Side-chain replacements in a minibinder against a Caldibacillus debilis competence protein

The target is a competence protein from Caldibacillus debilis, or possibly one domain of it: MDYAVSKDVTKDNGYHIRTKTYDIKPWAFEKNFSVVFDEDGIFLVEKKPIRLIEEACIIYGSSLSGRRTAVIEQFDYPFKTPIPISPEKYIFAYPSASITSPECEWFFANNILHIANNTNAYGSVVTFRNGTKITSATPPHLLKKQLERTALCMIMLVMNNRMEYQRLFSKLFEIAQ

The starting minibinder has this sequence: MKKIELKAFFYHSKSGDVLIILETENGGPDVFAEKVKPGSNEQVVKVIENVIKELREEGYSDEAIKELEKIKKEFEK

Predicted starting complex, target first:
């Protein structure tokens, strides 16, 4: 039997991906809906996850196809390609699976602090910048690999526009300790 | 005693998706987005029991636990 109780989930078809966006999951109860986890709350949006990504690319001055092609050519990531929605605003998203999978989630690398094994169920616990924890059925090694690929995209694209590659690389080495 | 509130509980039987949203006084929501065998009430009960166990181990107030126990009973019928 289906079950639903909610006190505080906002329907907002005007939601746009922004620097505070954490995670987008497909919403199983209604066709063409997403549930969006954001620093400010949880939003139910009448758009498929990929449509939210596509619209975000347009809002930030590009297209999904253009962003995807650039990543493939520069990094050779043709499958589950990370999407640099806005290098200027540091908005970088990655899919958990094939973008055609009905179970594909989107994670916003710019807001992730940590990915760990979920000890109570199969999958991962993802900790975001504000301490929010969101579980996922995707195994942690897959989410971590996608995060690493996306982090490389962030470093290389931001470096080309702003700072010496050597200086940023040294700073990342210090942070990793 | 630390306070926690149950904000939402969703279960979609065809997909096996369970979504449990909790809000703490000190942070943003804690979200349990779990996958069970489609239509398996037994697995939904186990998800709820694991969340309740975690809340008790962390010393959270009983309000969210009582709501989760009530929901658990619906799947035990």
């Amino acid at each position: 039997m289906d079950y639903a109780v909610s006190k505080d989930v906002t329907k907002d078809n005007g939601y746009h991906i922004r620097t505070k966006t954490y995670d987008i999951k497909p919403w199983a109860f209604e066709k063409n809906f997403s549930v969006v986890f954001d620093e400010d709350g949880i939003f139910l949006v009448e758009k498929k996850p990929i449509r939210l990504i596509e619209e975000a690319c347009i809002i930030y001055g590009s297209s999904l196809s253009g962003r995807r092609t650039a990543v493939i050519e520069q990094f050779d990531y043709p499958f589950k390609t990370p999407i640099p929605i806005s290098p200027e605003k540091y908005i970088f998203a990655y899919p958990s699976a094939s973008i055609t999978s009905p179970e594909c989630e989107w994670f916003f690398a710019n807001n992730i602090l940590h990915i760990a094994n979920n000890t109570n169920a199969y999958g991962s616990v993802v900790t975001f910048r504000n301490g929010t924890k969101i579980t996922s059925a995707t195994p942690p090694h897959l989410l971590k690999k996608q995060l690493e690929r996306t982090a490389l995209c962030m470093i290389m694209l931001v470096m080309n526009n702003r700072m010496e590659y050597q200086r940023l690389f040294s700073k990342l080495f210090e942070i990793a300790q | 005693m630390k306070k926690i509130e149950l904000k939402a509980f969703f279960y979609h039987s065809k997909s096996g998706d369970v979504l449990i949203i909790l809000e703490t006084e000190n942070g943003g929501p804690d979200v349990f987005a779990e996958k069970v065998k489609p239509g398996s009430n037994e697995q939904v009960v186990k998800v709820i029991e694991n969340v309740i166990k975690e809340l008790r181990e962390e010393g959270y107030s009983d309000e969210a636990i009582k709501e989760l126990e009530k929901i658990k009973k619906e799947f035990e019928k």

All structures here are predictions, and every verdict on binding is computed from their interfaces rather than measured.

Trial 1. The starting sequence is the first working design, the one each variant must beat. F75H replaces a phenylalanine in the binder's second helix that rests against target M1 and Y3. The variant ranks far lower and is dropped. Its placement on the target is too uncertain to read contacts from, but the smaller, more polar histidine is probably a poor partner for these methionine and tyrosine side chains.

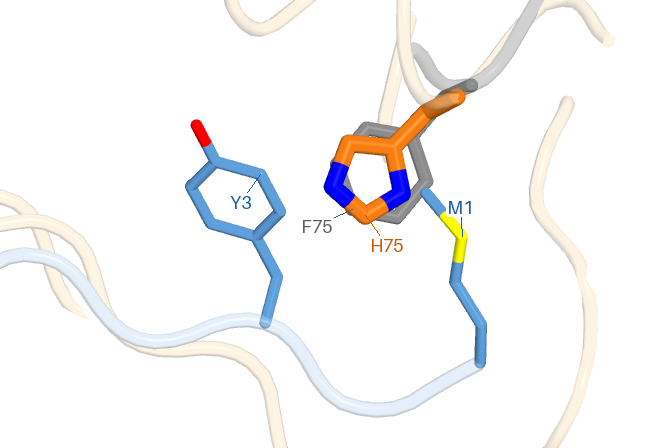
F75H near target M1 and Y3, with the variant laid onto the earlier pose, the old side chain in gray, the new one in orange and target residues in blue. Here and below, any dashes link polar atoms that lie close in one sampled model; the discussion ignores those that don't recur across predictions.

Trial 2. D30F and F32Y both fall in the binder's third strand, where D30 grazes target G131 and K133 and F32 grazes target T135. Together they are predicted to boost binding, and both enter the working design. F30 lies against target K133, Y32 stays marginal, and binder P29 gains a backbone hydrogen bond with K133. An aromatic ring may suit the lysine's long hydrocarbon stem, although neither replacement is tested alone.

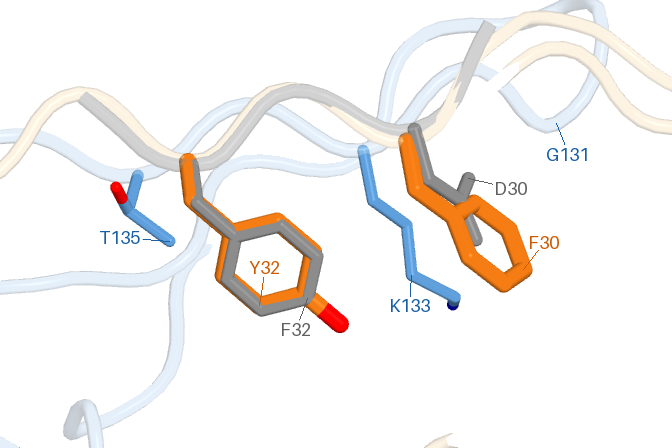
D30F and F32Y beside target G131, K133 and T135.

Trial 3. F10W enlarges a ring in the binder's first strand that nestles among target A4, S6, W27 and F29. This design ranks lower, so F10 stays. Tryptophan keeps those neighbors and also reaches target V9, while binder D17 meets target A28. The added contacts do not explain the loss; perhaps the bulkier ring fits the site less comfortably.

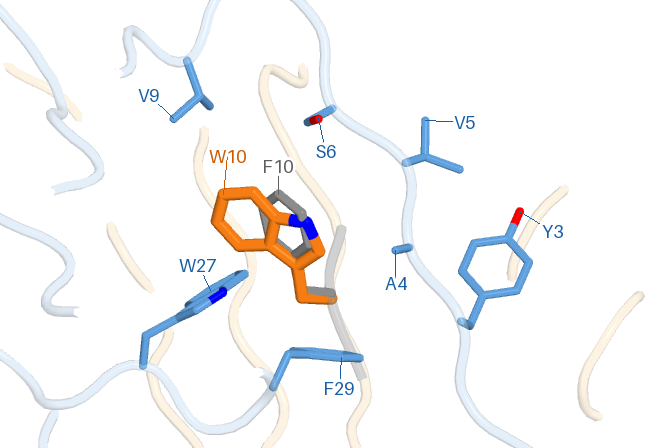
F10W among target A4, S6, V9, W27 and F29.

Trial 4. Binder E67, in the second helix, forms a salt bridge with target K7, and the replacement here is E67I. Predicted binding diminishes, and the glutamate is kept. Isoleucine finds no lasting partner on the target, and the backbone of binder L6 also loses its hydrogen bond to that lysine. The negative charge likely helps hold the lysine in place.

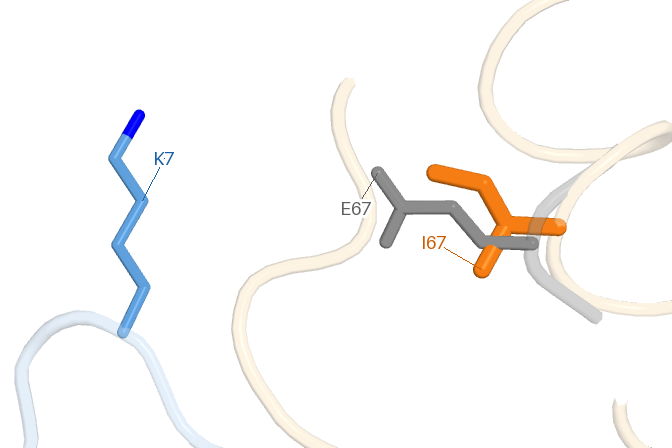
E67I next to target K7.

Trial 5. V31A trims a valine in the binder's third strand that touches target F37 and I134 and pairs through its backbone with target K133 and T135. It ranks below the working design and is set aside. Alanine keeps these contacts, but its surroundings shift: binder P29 trades its backbone bond with target K133 for one to T132 and reaches I42, binder F30 meets T132, and binder L6 lets go of target K7. A lone methyl group probably underfills the hydrophobic space.

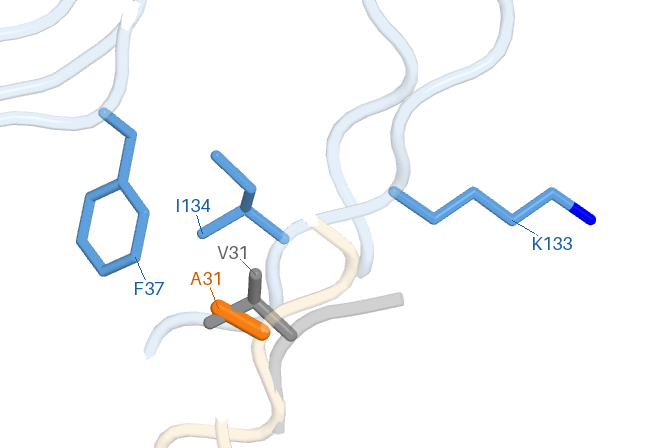
V31A with target F37, K133 and I134.

Trial 6. E34T and E67Q remove two binder charges at once. E34, in the third strand, hydrogen-bonds to target N118 and T135, while E67 pairs with target K7. The combination is predicted to diminish binding and is not adopted. T34 has no consistent partner, Q67 only brushes the lysine, and the bond from binder L6 to it disappears again. Both lost glutamates may matter, but their shares cannot be separated.

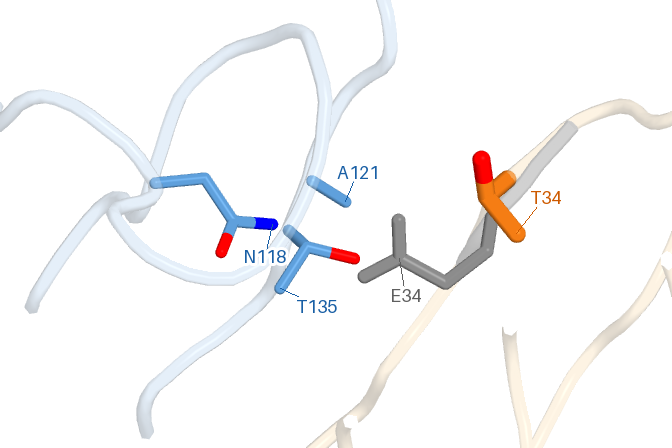
E34T near target N118, A121 and T135.

Trial 7. The next pair is Y11D and E54Q. Y11, in the binder's first strand, leans on target M1 and pairs through its backbone with target Y3; E54, in the first helix, lightly touches target N120. The result ranks lower, leaving the working design unchanged. The binder now adopts a different pose, with D11 disengaged and Q54 lying against target R129 and hydrogen-bonding to its backbone. Aspartate favors strands poorly and may loosen the pairing, though either replacement could drive the move.

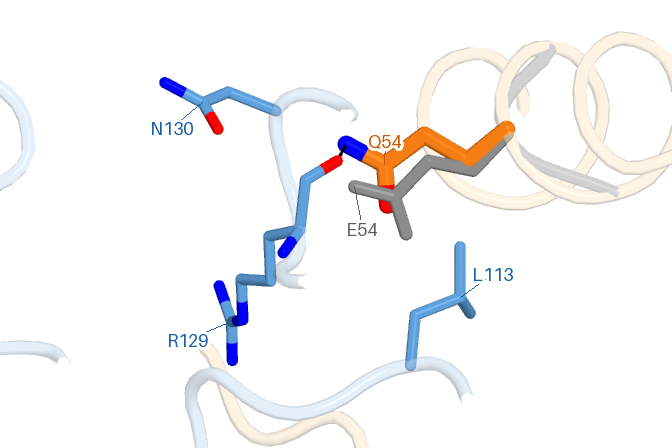
E54Q with target L113, R129 and N130, the old binder laid onto the new pose.

Trial 8. Y11F removes only the hydroxyl from the same binder tyrosine, which contacts target M1 and Y3. The variant ranks lower and is discarded. Phenylalanine preserves both interactions and binder D17 reaches target A28, but the side chain of binder S13 loses its hydrogen bond to target D2. The hydroxyl may help organize this end of the strand indirectly, as it shows no bond of its own to the target.

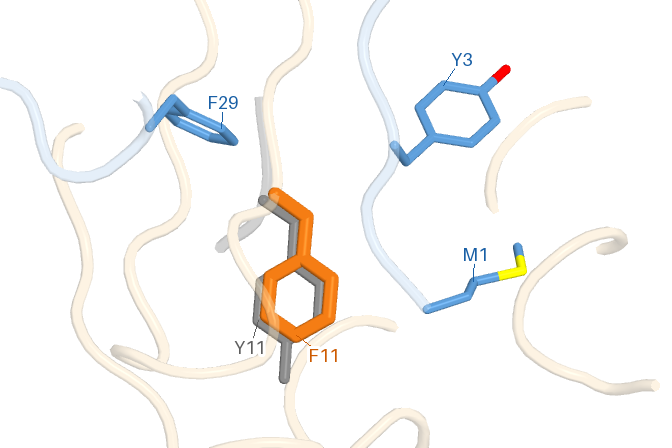
Y11F among target M1, Y3 and F29.

Trial 9. E34I puts a hydrophobic side chain in place of the binder glutamate that hydrogen-bonds to target N118 and T135. Binding is predicted to diminish, so E34 remains. Isoleucine merely skims target A121 and T135, and a new contact between binder D17 and target A28 does not make up the difference. Since threonine also loses these bonds, the position seems to need a long, polar side chain.

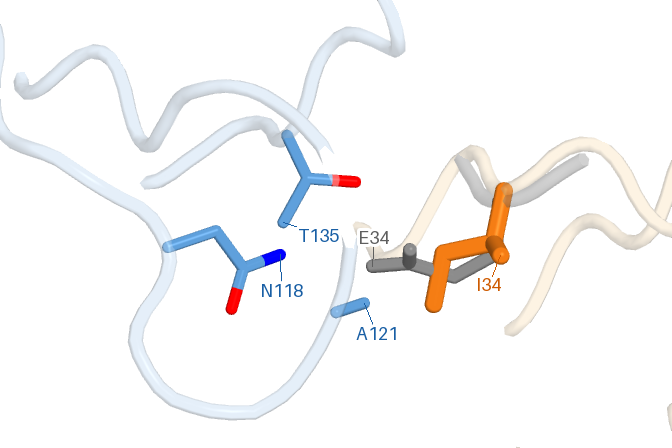
E34I near target N118, A121 and T135.

Trial 10. P29L changes a proline in the binder's third strand that sits against target T132 and shares a backbone hydrogen bond with target K133. The design ranks far higher and becomes the working design. Leucine keeps the K133 bond, adds a backbone bond to T132 and reaches target I42, while binder D17 meets target A28. The gain plausibly has two sources: leucine extends to a hydrophobic partner, and it restores the backbone NH and freedom that proline lacks.

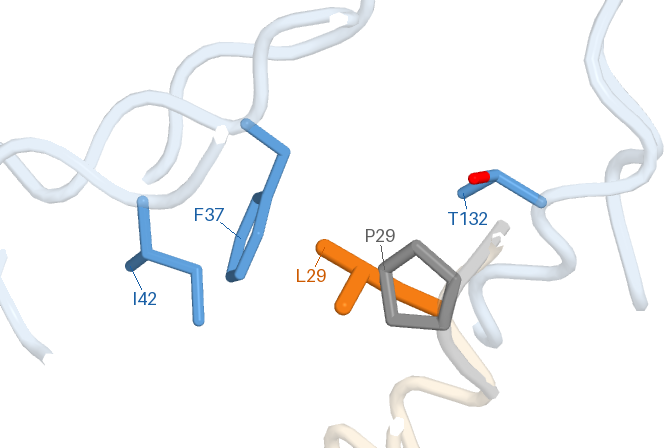
P29L with target F37, I42 and T132.

Trial 11. V31I adds one carbon to the binder valine that faces target F37 and I134 and pairs with K133 and T135. A large drop in predicted binding follows, and valine is retained. Isoleucine keeps the same partners, but binder L29 loses its backbone bond to target T132 and binder D17 leaves target A28. The extra bulk may push the strand out of position. With alanine also ranking lower, this space appears closely matched to valine.

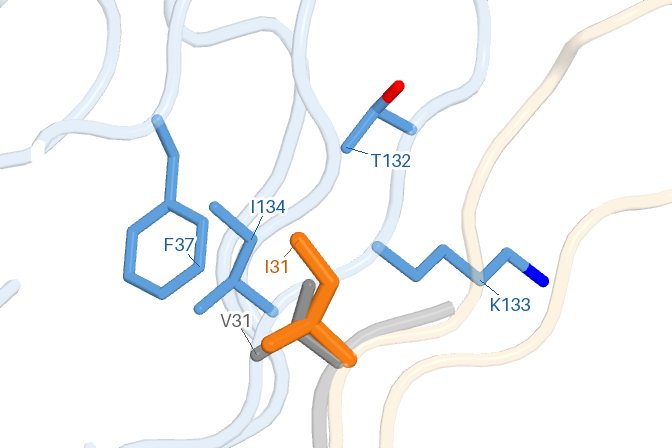
V31I among target F37, T132, K133 and I134.

Trial 12. Binder G28, early in the third strand, has only glancing contact with target N130 and T132, and G28A gives it a methyl group. The replacement is predicted to boost binding and is carried forward. The alanine settles against target G131. It probably fills a small gap, and may also steady the backbone because it is less flexible than glycine.

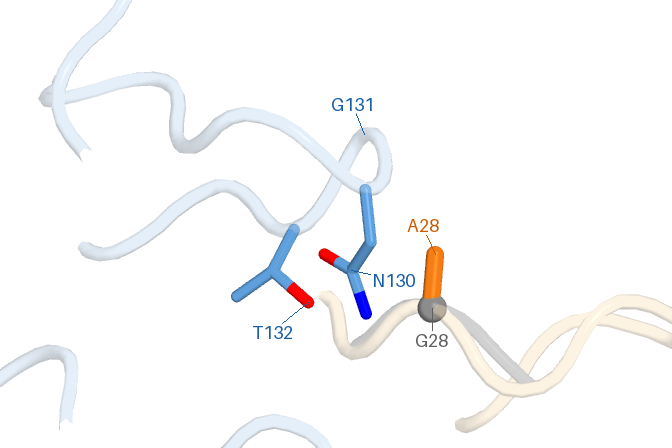
G28A beside target N130, G131 and T132.

Trial 13. L29V shortens the binder leucine that touches target I42 and makes backbone bonds to target T132 and K133. The variant ranks lower, and leucine stays. Valine preserves the backbone bonds but no longer reaches I42, and binder I21 loses touch with target F37. This suggests that backbone bonding is only part of leucine's value, and that side-chain length matters too.

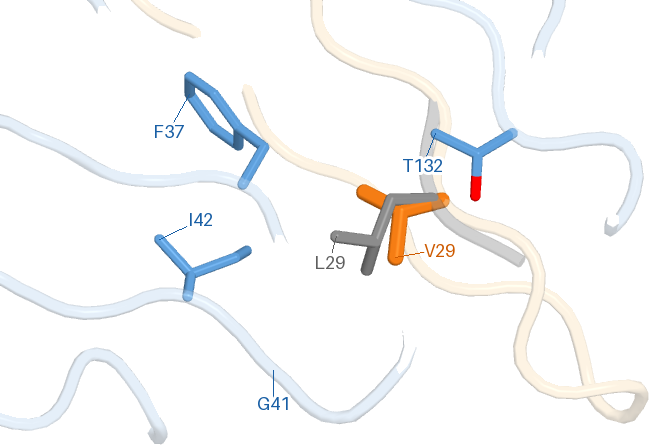
L29V with target F37, G41, I42 and T132.

Trial 14. E5N and L29M come together. E5, in the binder's first strand, forms a salt bridge with target K7, while L29 contacts target I42, T132 and K133. Predicted binding is essentially unchanged, so the working design stands. N5 gives up the salt bridge, M29 keeps the backbone bonds and lies against both I42 and T132, and binder K7 also meets target I42. Methionine seems long enough for the site, although a gain from one replacement could mask a loss from the other.

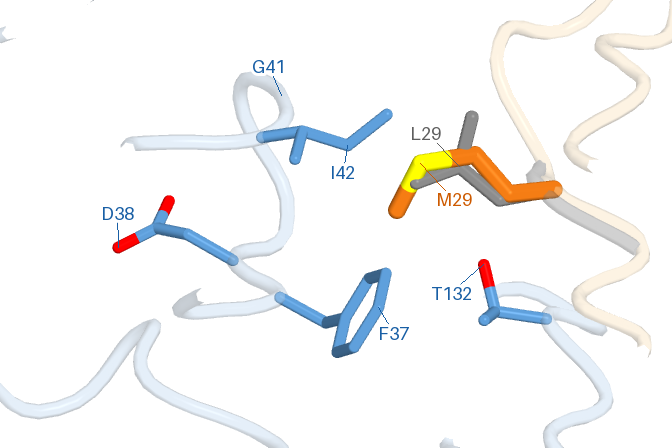
L29M with target F37, D38, G41, I42 and T132.

Trial 15. A33F and E54N alter the binder's third strand and first helix. A33 touches target K25 and makes a backbone bond to target T135, and E54 now hydrogen-bonds to target N120. The pair ranks lower and is left behind. Both new residues keep those interactions, and binder N50 gains a bond to the N120 backbone. However, binder L19 and I21 both part from target F37, and binder D17 from target A28. The large ring may prop the surfaces apart, but E54N could also contribute.

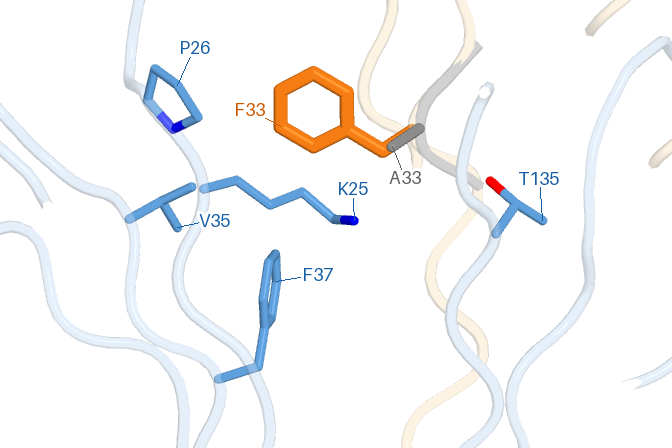
A33F among target K25, P26, V35, F37 and T135.

Trial 16. L6Y and L19A change the binder's first and second strands. The L6 backbone hydrogen-bonds to target K7, and L19 rests against target W27 and F37. The variant ranks far lower and is not kept. Y6 lies on target V5 and bonds to its backbone, A19 falls out of contact, and binder A28 meets target N130. Binder E34 loses its bond to target T135, and binder E67 its salt bridge with target K7. A cavity beside the target's aromatic rings is a plausible cause, though the tyrosine may share responsibility.

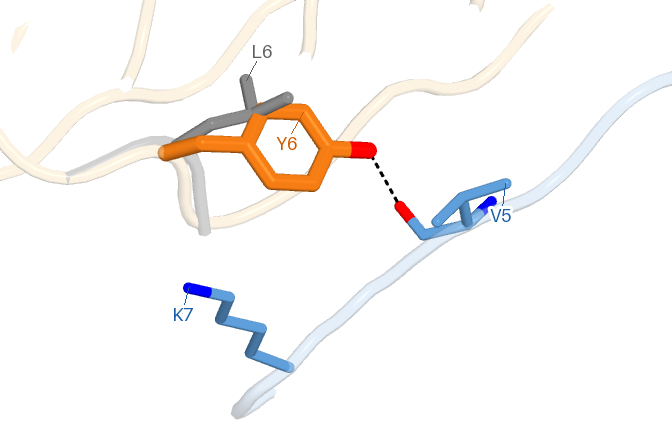
L6Y next to target V5 and K7.

The best design overall carries G28A, P29L, D30F and F32Y, all in the third strand. It ranks far higher than the starting design, and its interface is predicted with confidence.

Its sequence is: MKKIELKAFFYHSKSGDVLIILETENGALFVYAEKVKPGSNEQVVKVIENVIKELREEGYSDEAIKELEKIKKEFEK

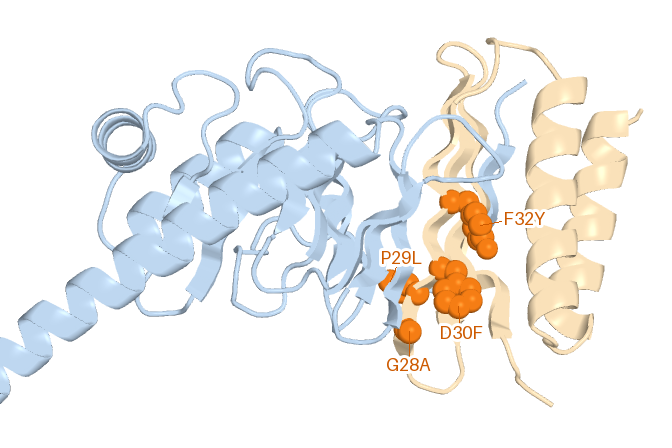
The whole final complex, with the target in pale blue, the binder in pale orange and the side chains that differ from the start as orange spheres.

For this target, the predictions favor a binder that pairs with two exposed strand edges: its first strand along target Y3 to K7, and its third along target T132 to T135. Between them, hydrophobic side chains need the appropriate size. Binder position 29 does well with leucine, and perhaps methionine, reaching target I42. Position 31 favors valine against target F37 and I134, and position 10 favors phenylalanine near target W27 and F29. Binder L19 and I21 complete the cover over target F37. Alanine suits position 28, and the F30 and Y32 pair is favored as a unit.

Around this core, the predictions favor keeping binder F75 against target Y3, tyrosine at position 11, E34 for hydrogen bonds to target N118 and T135, and E67 opposite target K7. They argue against proline or a short side chain at 29, a smaller or larger residue at 31, tryptophan at 10, histidine at 75, and hydrophobic replacements for the glutamates at 34 and 67. Enlarging A33 and shrinking L19 also look risky, although each is seen only alongside another replacement.